Client: One aspartate stands out on the target, sitting on a helix surface where several binder residues converge. I'd like to understand what that site asks of a binder. The target is a MarR-family transcriptional regulator from Eubacterium, and the binder is a nanobody of 113 residues.
Target sequence: MENRRIIRDMHCVSNKLSRQLDNLLSTQGITHMQFAILSFITRSTNDGKDVFQKNLEISFDIRPSSVSSILSLMEEKKLIKRVSVKNDARLRKIILTKEGSKKYDDVHAKVIMFENKIKSLFSDDEIKVFFNVLDKLYDYTEE
Starting binder sequence: DVQLVESGGGLVQPGGSLRLSCAASESTFSRDTMAWYRQGPGEQRELVAVILIRGSAGYADSVKGRFTISRDNAKNMVYLLMSNLRPEDTAVYYCNRVYYDPWGQGTQVTVSS

The predicted pose of the binder on its target:
Amino acid sequence: MENRRIIRDMHCVSNKLSRQLDNLLSTQGITHMQFAILSFITRSTNDGKDVFQKNLEISFDIRPSSVSSILSLMEEKKLIKRVSVKNDARLRKIILTKEGSKKYDDVHAKVIMFENKIKSLFSDDEIKVFFNVLDKLYDYTEE
Amino acid sequence: DVQLVESGGGLVQPGGSLRLSCAASESTFSRDTMAWYRQGPGEQRELVAVILIRGSAGYADSVKGRFTISRDNAKNMVYLLMSNLRPEDTAVYYCNRVYYDPWGQGTQVTVSS
Repeated sequence: MENRRIIRDMHCVSNKLSRQLDNLLSTQGITHMQFAILSFITRSTNDGKDVFQKNLEISFDIRPSSVSSILSLMEEKKLIKRVSVKNDARLRKIILTKEGSKKYDDVHAKVIMFENKIKSLFSDDEIKVFFNVLDKLYDYTEE
Repeated sequence: DVQLVESGGGLVQPGGSLRLSCAASESTFSRDTMAWYRQGPGEQRELVAVILIRGSAGYADSVKGRFTISRDNAKNMVYLLMSNLRPEDTAVYYCNRVYYDPWGQGTQVTVSS
């Protein structure tokens, strides 16, 4: 009971859950950042938005050289490709290949099951309270 | 409005098999990640299996290797083939989009020892 602190306990639990997720992703041959990029491209494409390297740099708050390295590896794995944009030959958008879409879907299905396993620890009322608390913290940090 | 009609439940002996069907009345619904859930007596509803539009599937540990989820996008159908059934599998089974309200009536599966 002593030493229950919001920041410390949230950090500890988040780290442990992140390790479990990373272990899951590792069994699928994909890193956390590669999965995050696949997810970003999928969501953006569903919203009718093209994805460029700059979008990844901004969204993930990482250096251009780091994004470039990650994208090069993902391209070597045939998860993504770059295609020319109409009327701008210097600008290339990033899309998932068929292999990349399949990989994302396979991994995503497993991540959904992982997330649900965690949710099954709680009642519906507990989940509602939990996300209400998280929403308050989110609002606090956005002011 | 989206309607889901679950069917194929029944009484079966341990070790038996059943095939559940889910007919979606709205084609938009079949384009999403679909799932089978179940709720046993006095238990909370749990996610049993998911299937993405292109056929990738995920399963709860309790059913992995025994259950198979599939979909027919042209017919807006989702299926759950349940094999080697156990008394613990007794539940009302529901088909739905992942994390979506409202729920259909479900279909009862009873595995009687």

Consultant: That residue is Asp105 of the target. Numbering here simply runs along each chain, so it won't match the usual antibody schemes. MarR-family proteins are bacterial regulators that bind DNA. All structures and binding outcomes discussed here are computed, not measured, so whether any of these designs truly binds is unknown.

In the starting model, the binder's CDR2 does most of the work. Its Arg54 forms a salt bridge with target Asp105, and its Ser56 hydrogen-bonds to target Asp106. Binder Leu52 lies against Asp105 and Ala109, while Val50 covers Ala109, Ile112 and Met113. From the framework, Leu47 reaches Met113 and Asn116, and Asp61 pairs with Lys117. So the site mixes an acidic patch with a greasy strip. Each step tries a change on the incumbent, the best design so far.

Client: Start with Leu52→Phe, in the middle of CDR2. An aromatic ring replaces a smaller aliphatic chain. What happens?

Consultant: The mutant is predicted to bind more weakly, so the starting design remains the incumbent. Leu52 touched target Asp105 and Ala109; Phe52 touches those and also His108 and Ile112. Its neighbours pay, though: Ser56 loses its hydrogen bonds to Asp106, and Val50 loses Met113. The larger ring may gain its own contacts at the expense of the residues around it.

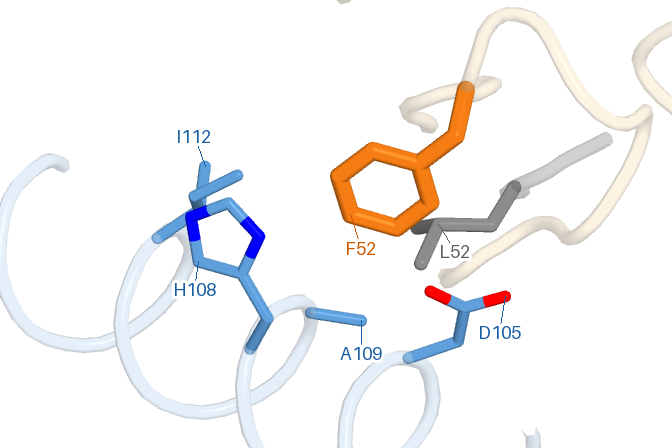
Leu52→Phe, with the old side chain in gray, the new one in orange and target residues Asp105, His108, Ala109 and Ile112 in blue. Dashes in these pictures mark polar contacts in a single prediction; only those that persist from model to model count as bonds in the text.

Client: Now Arg54→Leu, also in CDR2. That swaps a positive charge for a hydrophobic side chain.

Consultant: Predicted binding is improved, and Leu54 is carried forward. Arg54 had a salt bridge with target Asp105, which disappears. In its place, Leu54 rests against Ser101, Lys102 and Asp105, and its backbone hydrogen-bonds to Lys102 and Asp105. The neighbouring Gly55 backbone also bonds to Asp105. A plausible reading is that a compact nonpolar side chain suits this spot better than a long charged one, even beside an acidic residue.

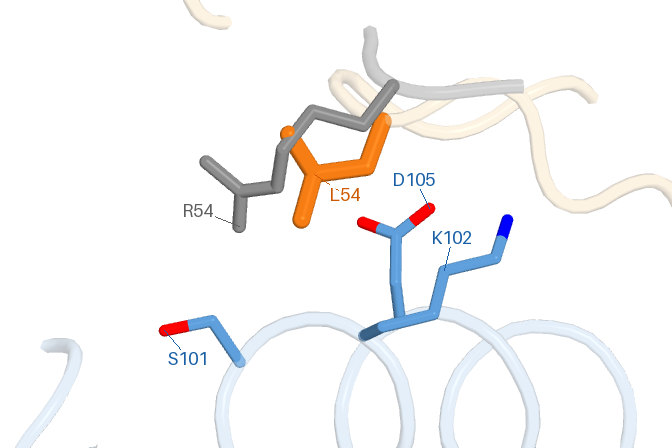
Arg54→Leu, drawn with target residues Ser101, Lys102 and Asp105.

Client: Next, Gly58→Trp, near the end of CDR2. The smallest residue becomes the largest.

Consultant: The modelled interaction gets much weaker, and the incumbent keeps its glycine. Gly58 only grazed target Ala109 and Met113. Trp58 presses on Met113, but the whole binder shifts in the model, Val50 loses its own hold on Met113, and Gln44 loses its contacts with Ser123 and Asp124. The likely reason is size: there seems to be little room for a big ring here.

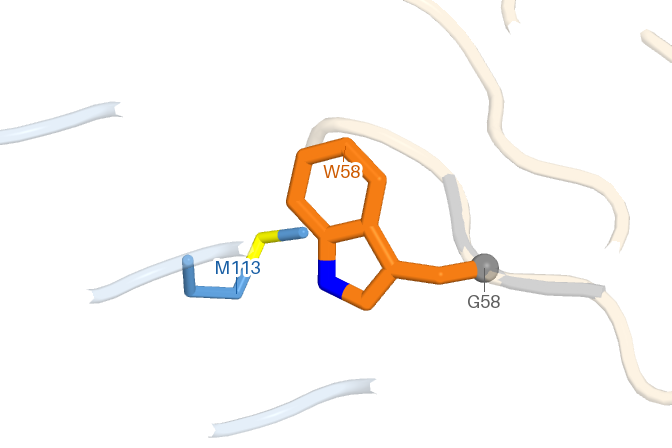
Gly58→Trp, with the old binder laid onto the new pose and target residue Met113 drawn.

Client: What about Ala57→Ile + Gly58→Thr? Both mutations add a branched side chain.

Consultant: Together they are predicted to bind more weakly, so neither is kept. Ala57 had brushed target Ala109, whereas Ile57 makes no lasting contact. Thr58 does reach Ala109, Lys110 and Met113, yet Val50 loses Met113 and Gly55 loses its backbone hydrogen bond to Asp105. Added bulk may be disturbing the loop, though the pair can't show which mutation is responsible.

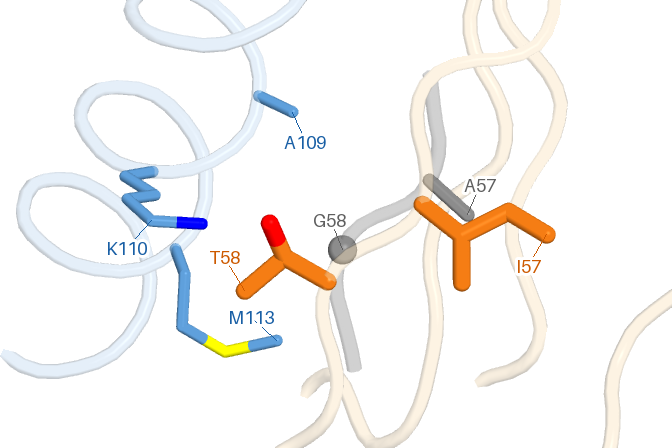
Ala57→Ile + Gly58→Thr, drawn with target residues Ala109, Lys110 and Met113.

Client: Then Ser56→Gly + Ala57→Thr. One position loses its side chain and the next gains a polar one.

Consultant: This pair is predicted to bind more tightly, and both mutations join the incumbent. Ser56 had made side-chain hydrogen bonds to target Lys102, Asp105 and Asp106. Gly56 gives those up but keeps its backbone bond to Asp105. At 57, where alanine had only brushed Ala109, the threonine's backbone now hydrogen-bonds to Lys110. That new bond may help, but the step doesn't separate the two mutations.

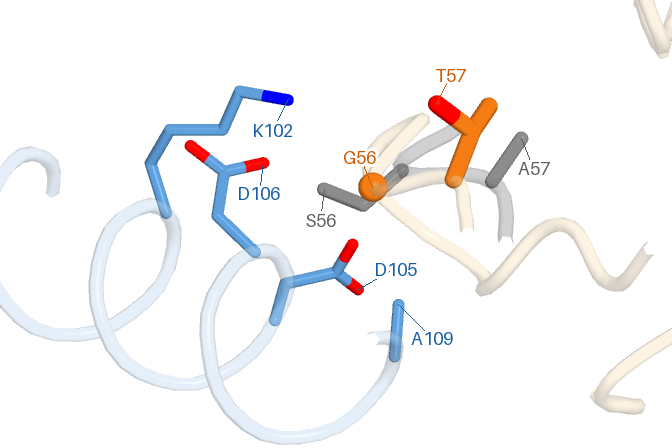
Ser56→Gly + Ala57→Thr, drawn with target residues Lys102, Asp105, Asp106 and Ala109.

Client: Consider Ile53→Leu + Tyr59→Gln, two more CDR2 positions. The first is a subtle reshaping; the second trades an aromatic ring for an amide.

Consultant: Predicted binding is reduced, and the incumbent stands. Residue 53 lightly touches target Asp105 before and after, and residue 59 does the same with Met113. The listed contacts therefore don't explain the drop, and nothing here assigns it to one mutation or the other.

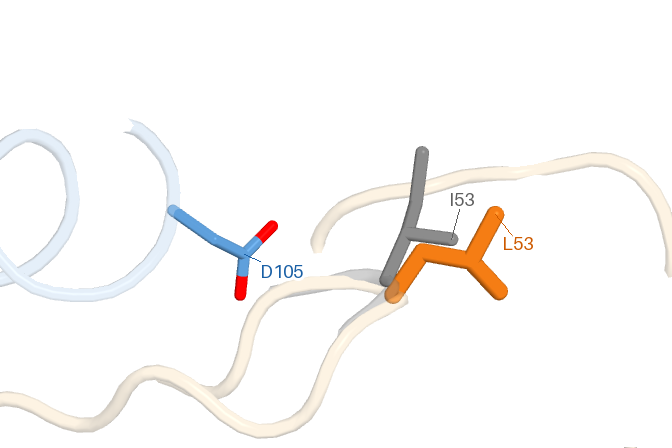
Ile53→Leu from the paired step, drawn with target residue Asp105.

Client: Does Tyr59→Lys + Tyr99→Leu behave differently? It touches CDR2 and CDR3 at once.

Consultant: It too is predicted to bind more weakly, and it is dropped. Lys59 still grazes target Met113, much as Tyr59 did. In CDR3, Tyr99 had a light touch on Lys119, which Leu99 loses. Both mutations remove an aromatic ring, and that may matter, but such small contact changes are thin evidence and the two effects remain tangled.

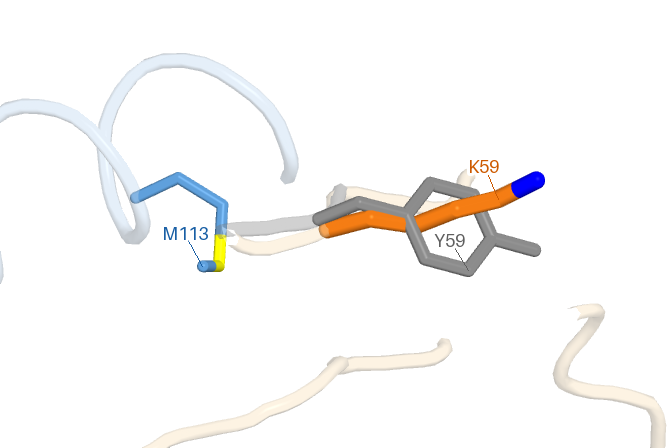
Tyr59→Lys from the paired step, drawn with target residue Met113.

Client: Back to position 58, with Gly58→Ala this time. That adds a single methyl group.

Consultant: Predicted binding is essentially unchanged, so glycine stays. Ala58 makes fuller contact with target Ala109, Lys110 and Met113 than Gly58 did, while Val50 loses its contact with Met113. Those changes may roughly cancel. A methyl group seems small enough to be tolerated where tryptophan was not.

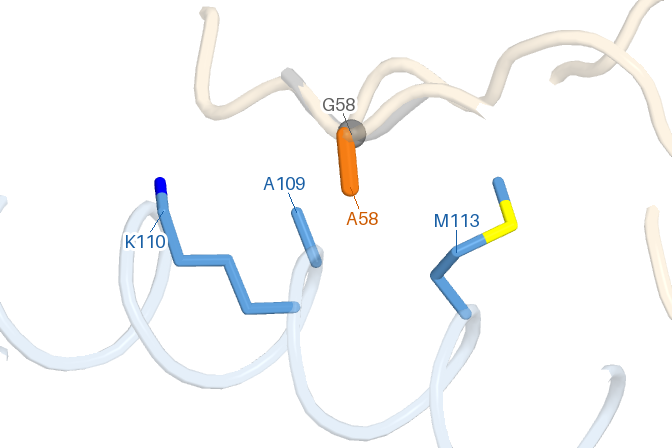
Gly58→Ala, drawn with target residues Ala109, Lys110 and Met113.

Client: And Leu52→Ile? The two side chains have the same atoms, arranged differently.

Consultant: The modelled interaction becomes far weaker, and Leu52 is retained. In the incumbent, Leu52 reaches target Asp105, His108, Ala109 and Ile112. Ile52 keeps only Asp105 and Ala109. Because both side chains are equally hydrophobic, shape is the likelier cause: isoleucine branches closer to the backbone and may not extend in the same way.

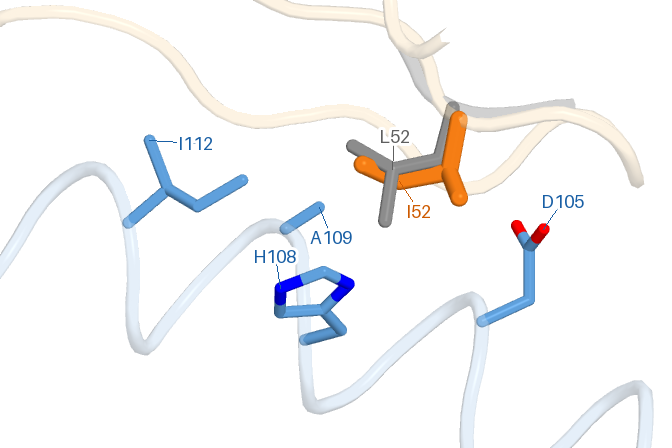
Leu52→Ile, drawn with target residues Asp105, His108, Ala109 and Ile112.

Client: Take Leu52→Phe + Tyr99→Arg. The ring returns at 52, now with a positive charge in CDR3.

Consultant: This combination is predicted to bind far more weakly and is set aside. The modelling doesn't settle on a reliable arrangement, so new contacts can't be read for either residue. What is at stake is clear from the incumbent: Leu52 covers Asp105, His108, Ala109 and Ile112 on the target, and Tyr99 grazes Lys119. An arginine near that lysine could add charge repulsion, but the step doesn't isolate it from the change at 52.

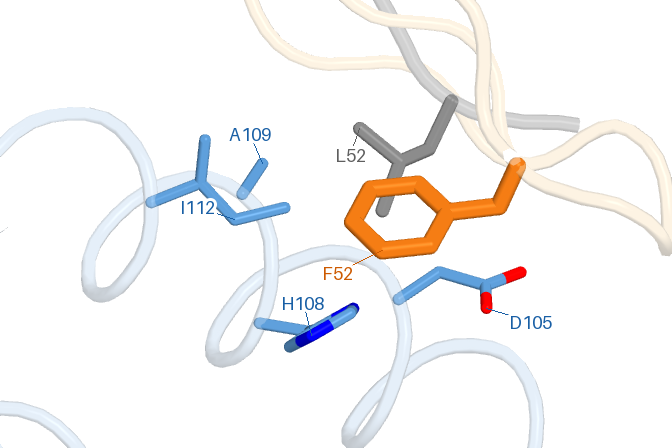
Leu52→Phe from the paired step, drawn with target residues Asp105, His108, Ala109 and Ile112.

Client: Now Ile53→Lys + Val98→Leu. CDR2 gains a charge, and CDR3 gets a slightly longer hydrophobic side chain.

Consultant: Predicted binding is improved, and both mutations are carried forward. Lys53 still only skims target Asp105, as Ile53 did. Val98 had no lasting contact with the target, whereas Leu98 settles against Ile112. That added hydrophobic contact is one plausible source of the gain. A positive charge near Asp105 could also help, although the model shows no salt bridge, and the two contributions can't be separated.

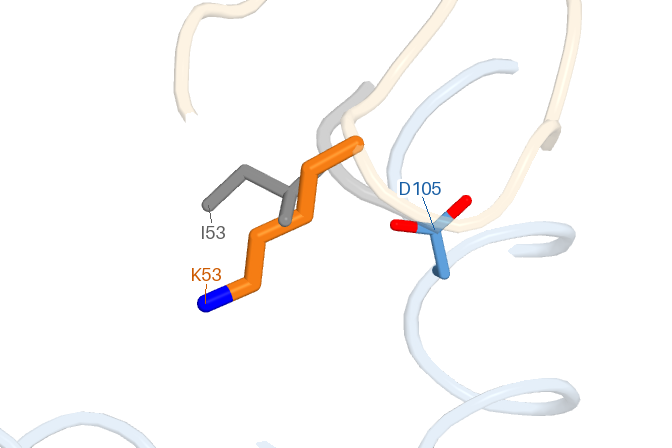
Ile53→Lys from the paired step, drawn with target residue Asp105.

Client: What does Leu54→Ser + Gly55→Ser do? Both positions become small and polar.

Consultant: It is predicted to bind far more weakly, so Leu54 and Gly55 remain. Ser54 does hydrogen-bond to target Ser101 and Asp105, but it loses leucine's broader contact with Ser101 and Lys102, along with the backbone bond to Lys102. Ser55 lacks the backbone bond to Asp105 that Gly55 made, and Leu52 loses Ile112. Lost hydrophobic contact at 54 may be part of the cause, though the two serines were introduced together.

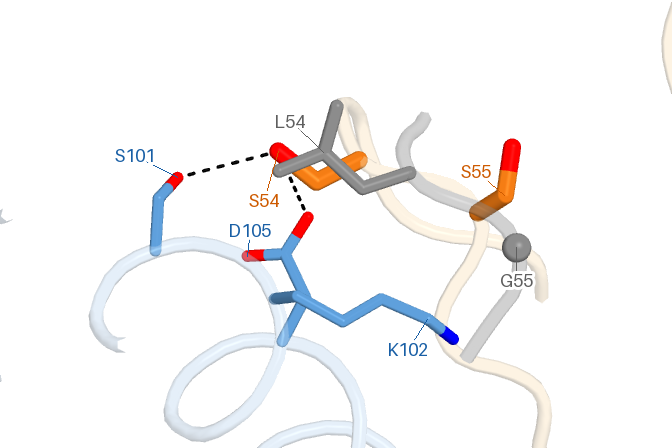
Leu54→Ser + Gly55→Ser, drawn with target residues Ser101, Lys102 and Asp105.

Client: Try Gly58→Ala again, now that the incumbent carries Lys53 and Leu98.

Consultant: Once more, predicted binding stays about level, and glycine is kept. Ala58 again gains contact with target Ala109, Lys110 and Met113. This time Val50 gives up Ile112 instead of Met113. The inference is the same as before: a methyl group fits, but its extra contact brings no clear net benefit.

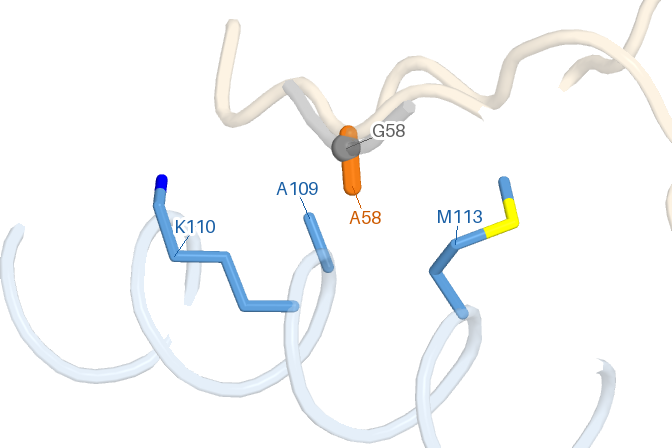
Gly58→Ala on the updated incumbent, drawn with target residues Ala109, Lys110 and Met113.

Client: And Gly56→Ser, which restores the original residue while leaving Thr57 in place?

Consultant: The prediction barely moves, so Gly56 stays. Ser56 recovers its side-chain hydrogen bonds to target Lys102, Asp105 and Asp106, and Gln44 regains contact with Ser123 and Asp124. Against that, Val50 loses Ala109 and Thr57 loses its backbone bond to Lys110. More polar contacts don't make a predicted gain here, perhaps because polar groups must give up water to form them.

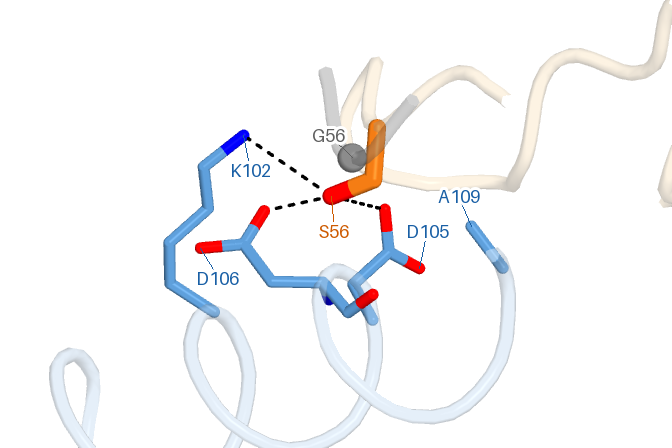
Gly56→Ser, drawn with target residues Lys102, Asp105, Asp106 and Ala109.

Client: How about Leu52→Trp, with the largest aromatic side chain at that central position?

Consultant: The mutant is predicted to bind far more weakly, and leucine holds its place. Leu52 spans target Asp105, His108, Ala109 and Ile112, but with Trp52 the modelling finds no dependable placement, so its contacts can't be interpreted. Excess size is the simplest inference, in keeping with the weaker prediction for phenylalanine alone.

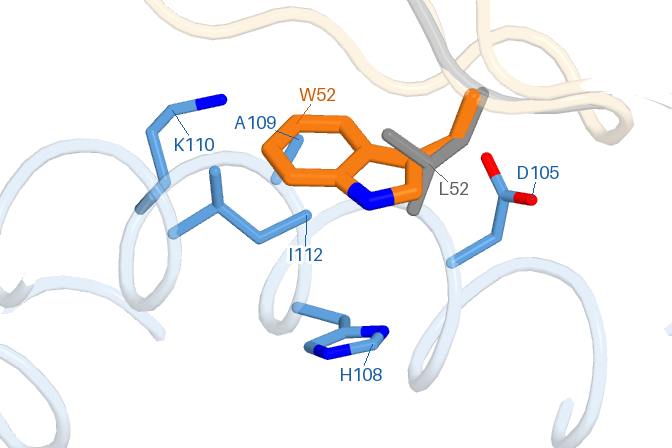
Leu52→Trp, with the variant laid onto the earlier design's pose and target residues Asp105, His108, Ala109, Lys110 and Ile112 drawn.

Client: Then Leu54→Met + Thr57→Asn, a flexible nonpolar side chain and a polar amide.

Consultant: There is no meaningful predicted change, and the incumbent is left as it was. Met54 keeps leucine's contacts with target Ser101, Lys102 and Asp105, including the backbone bonds to Lys102 and Asp105. Asn57 preserves the backbone bond to Lys110. Methionine is also nonpolar and similar in size to leucine, which may be why it substitutes well, though only the pair was tested.

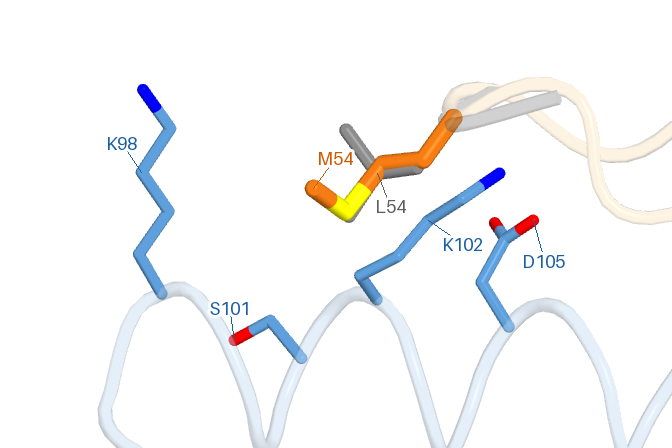
Leu54→Met from the paired step, drawn with target residues Lys98, Ser101, Lys102 and Asp105.

Client: Finally for CDR1, Asp32→Tyr + Thr33→Ile. A charge gives way to a ring, and a polar side chain to a hydrophobic one.

Consultant: Predicted binding holds about steady, so neither mutation is adopted. Neither original residue had a lasting contact with the target. Tyr32 still has none, and Ile33 merely skims Ile112. With so little contact from CDR1, a small effect is unsurprising.

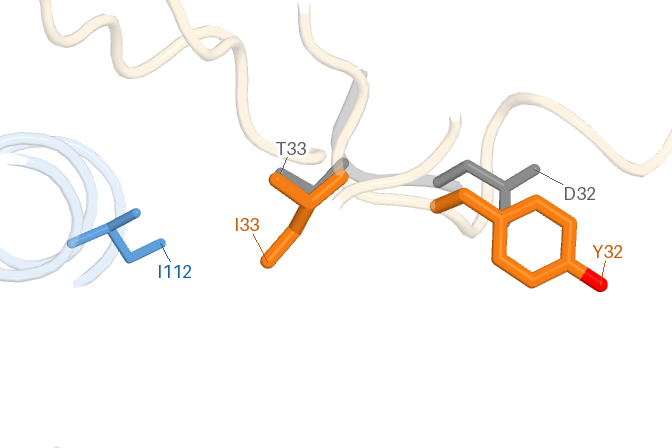
Asp32→Tyr + Thr33→Ile, drawn with target residue Ile112.

Client: Which design stands at the end?

Consultant: The incumbent from the Ile53→Lys + Val98→Leu step is the overall best. It differs from the start by Ile53→Lys, Arg54→Leu, Ser56→Gly, Ala57→Thr and Val98→Leu. It is predicted to bind far more tightly than the starting design, with a confidently modelled interface.
Final binder sequence: DVQLVESGGGLVQPGGSLRLSCAASESTFSRDTMAWYRQGPGEQRELVAVILKLGGTGYADSVKGRFTISRDNAKNMVYLLMSNLRPEDTAVYYCNRLYYDPWGQGTQVTVSS

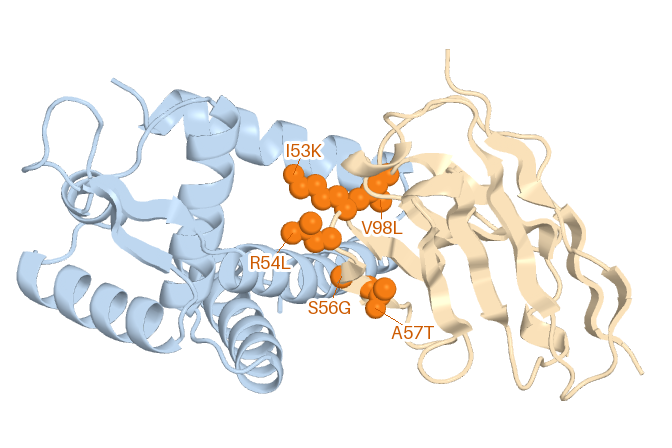
The whole final complex, with the target in pale blue, the binder in pale orange and the side chains that differ from the start as orange spheres.

Client: So what does this target want from a binder?

Consultant: The predictions favor a close-fitting, largely hydrophobic CDR2. Position 52 is the most exacting: leucine reaches Asp105, His108, Ala109 and Ile112, while isoleucine, phenylalanine and tryptophan are all predicted to be worse. At 54, a medium-sized nonpolar side chain is favored. Leucine outdoes arginine there, and methionine looks equivalent within its pair. Serine fared badly, but alongside a change at Gly55.

Small residues suit the loop's tight places. At 58, glycine and alanine are level, whereas tryptophan is strongly disfavored; threonine was worse only in a pair. At 56, glycine and serine look interchangeable in the later design. Threonine at 57 belongs to an improved pair, but its own contribution is unproven.

Leu98 adds contact with Ile112, and Lys53 brings positive charge near Asp105; they arrived together, so credit is shared. Keeping Tyr59 and Tyr99 is the cautious choice, since every pair that altered either one was predicted to be weaker. Val50, Leu47 and Asp61 also support the final interface, the last through a salt bridge to Lys117, but none of them was varied.

What the predictions warn against is bulk at 52 or 58, and judging a mutation by its contact count. Several changes gained contacts without a predicted benefit, and replacing a salt bridge to Asp105 with a well-fitted leucine was predicted to help.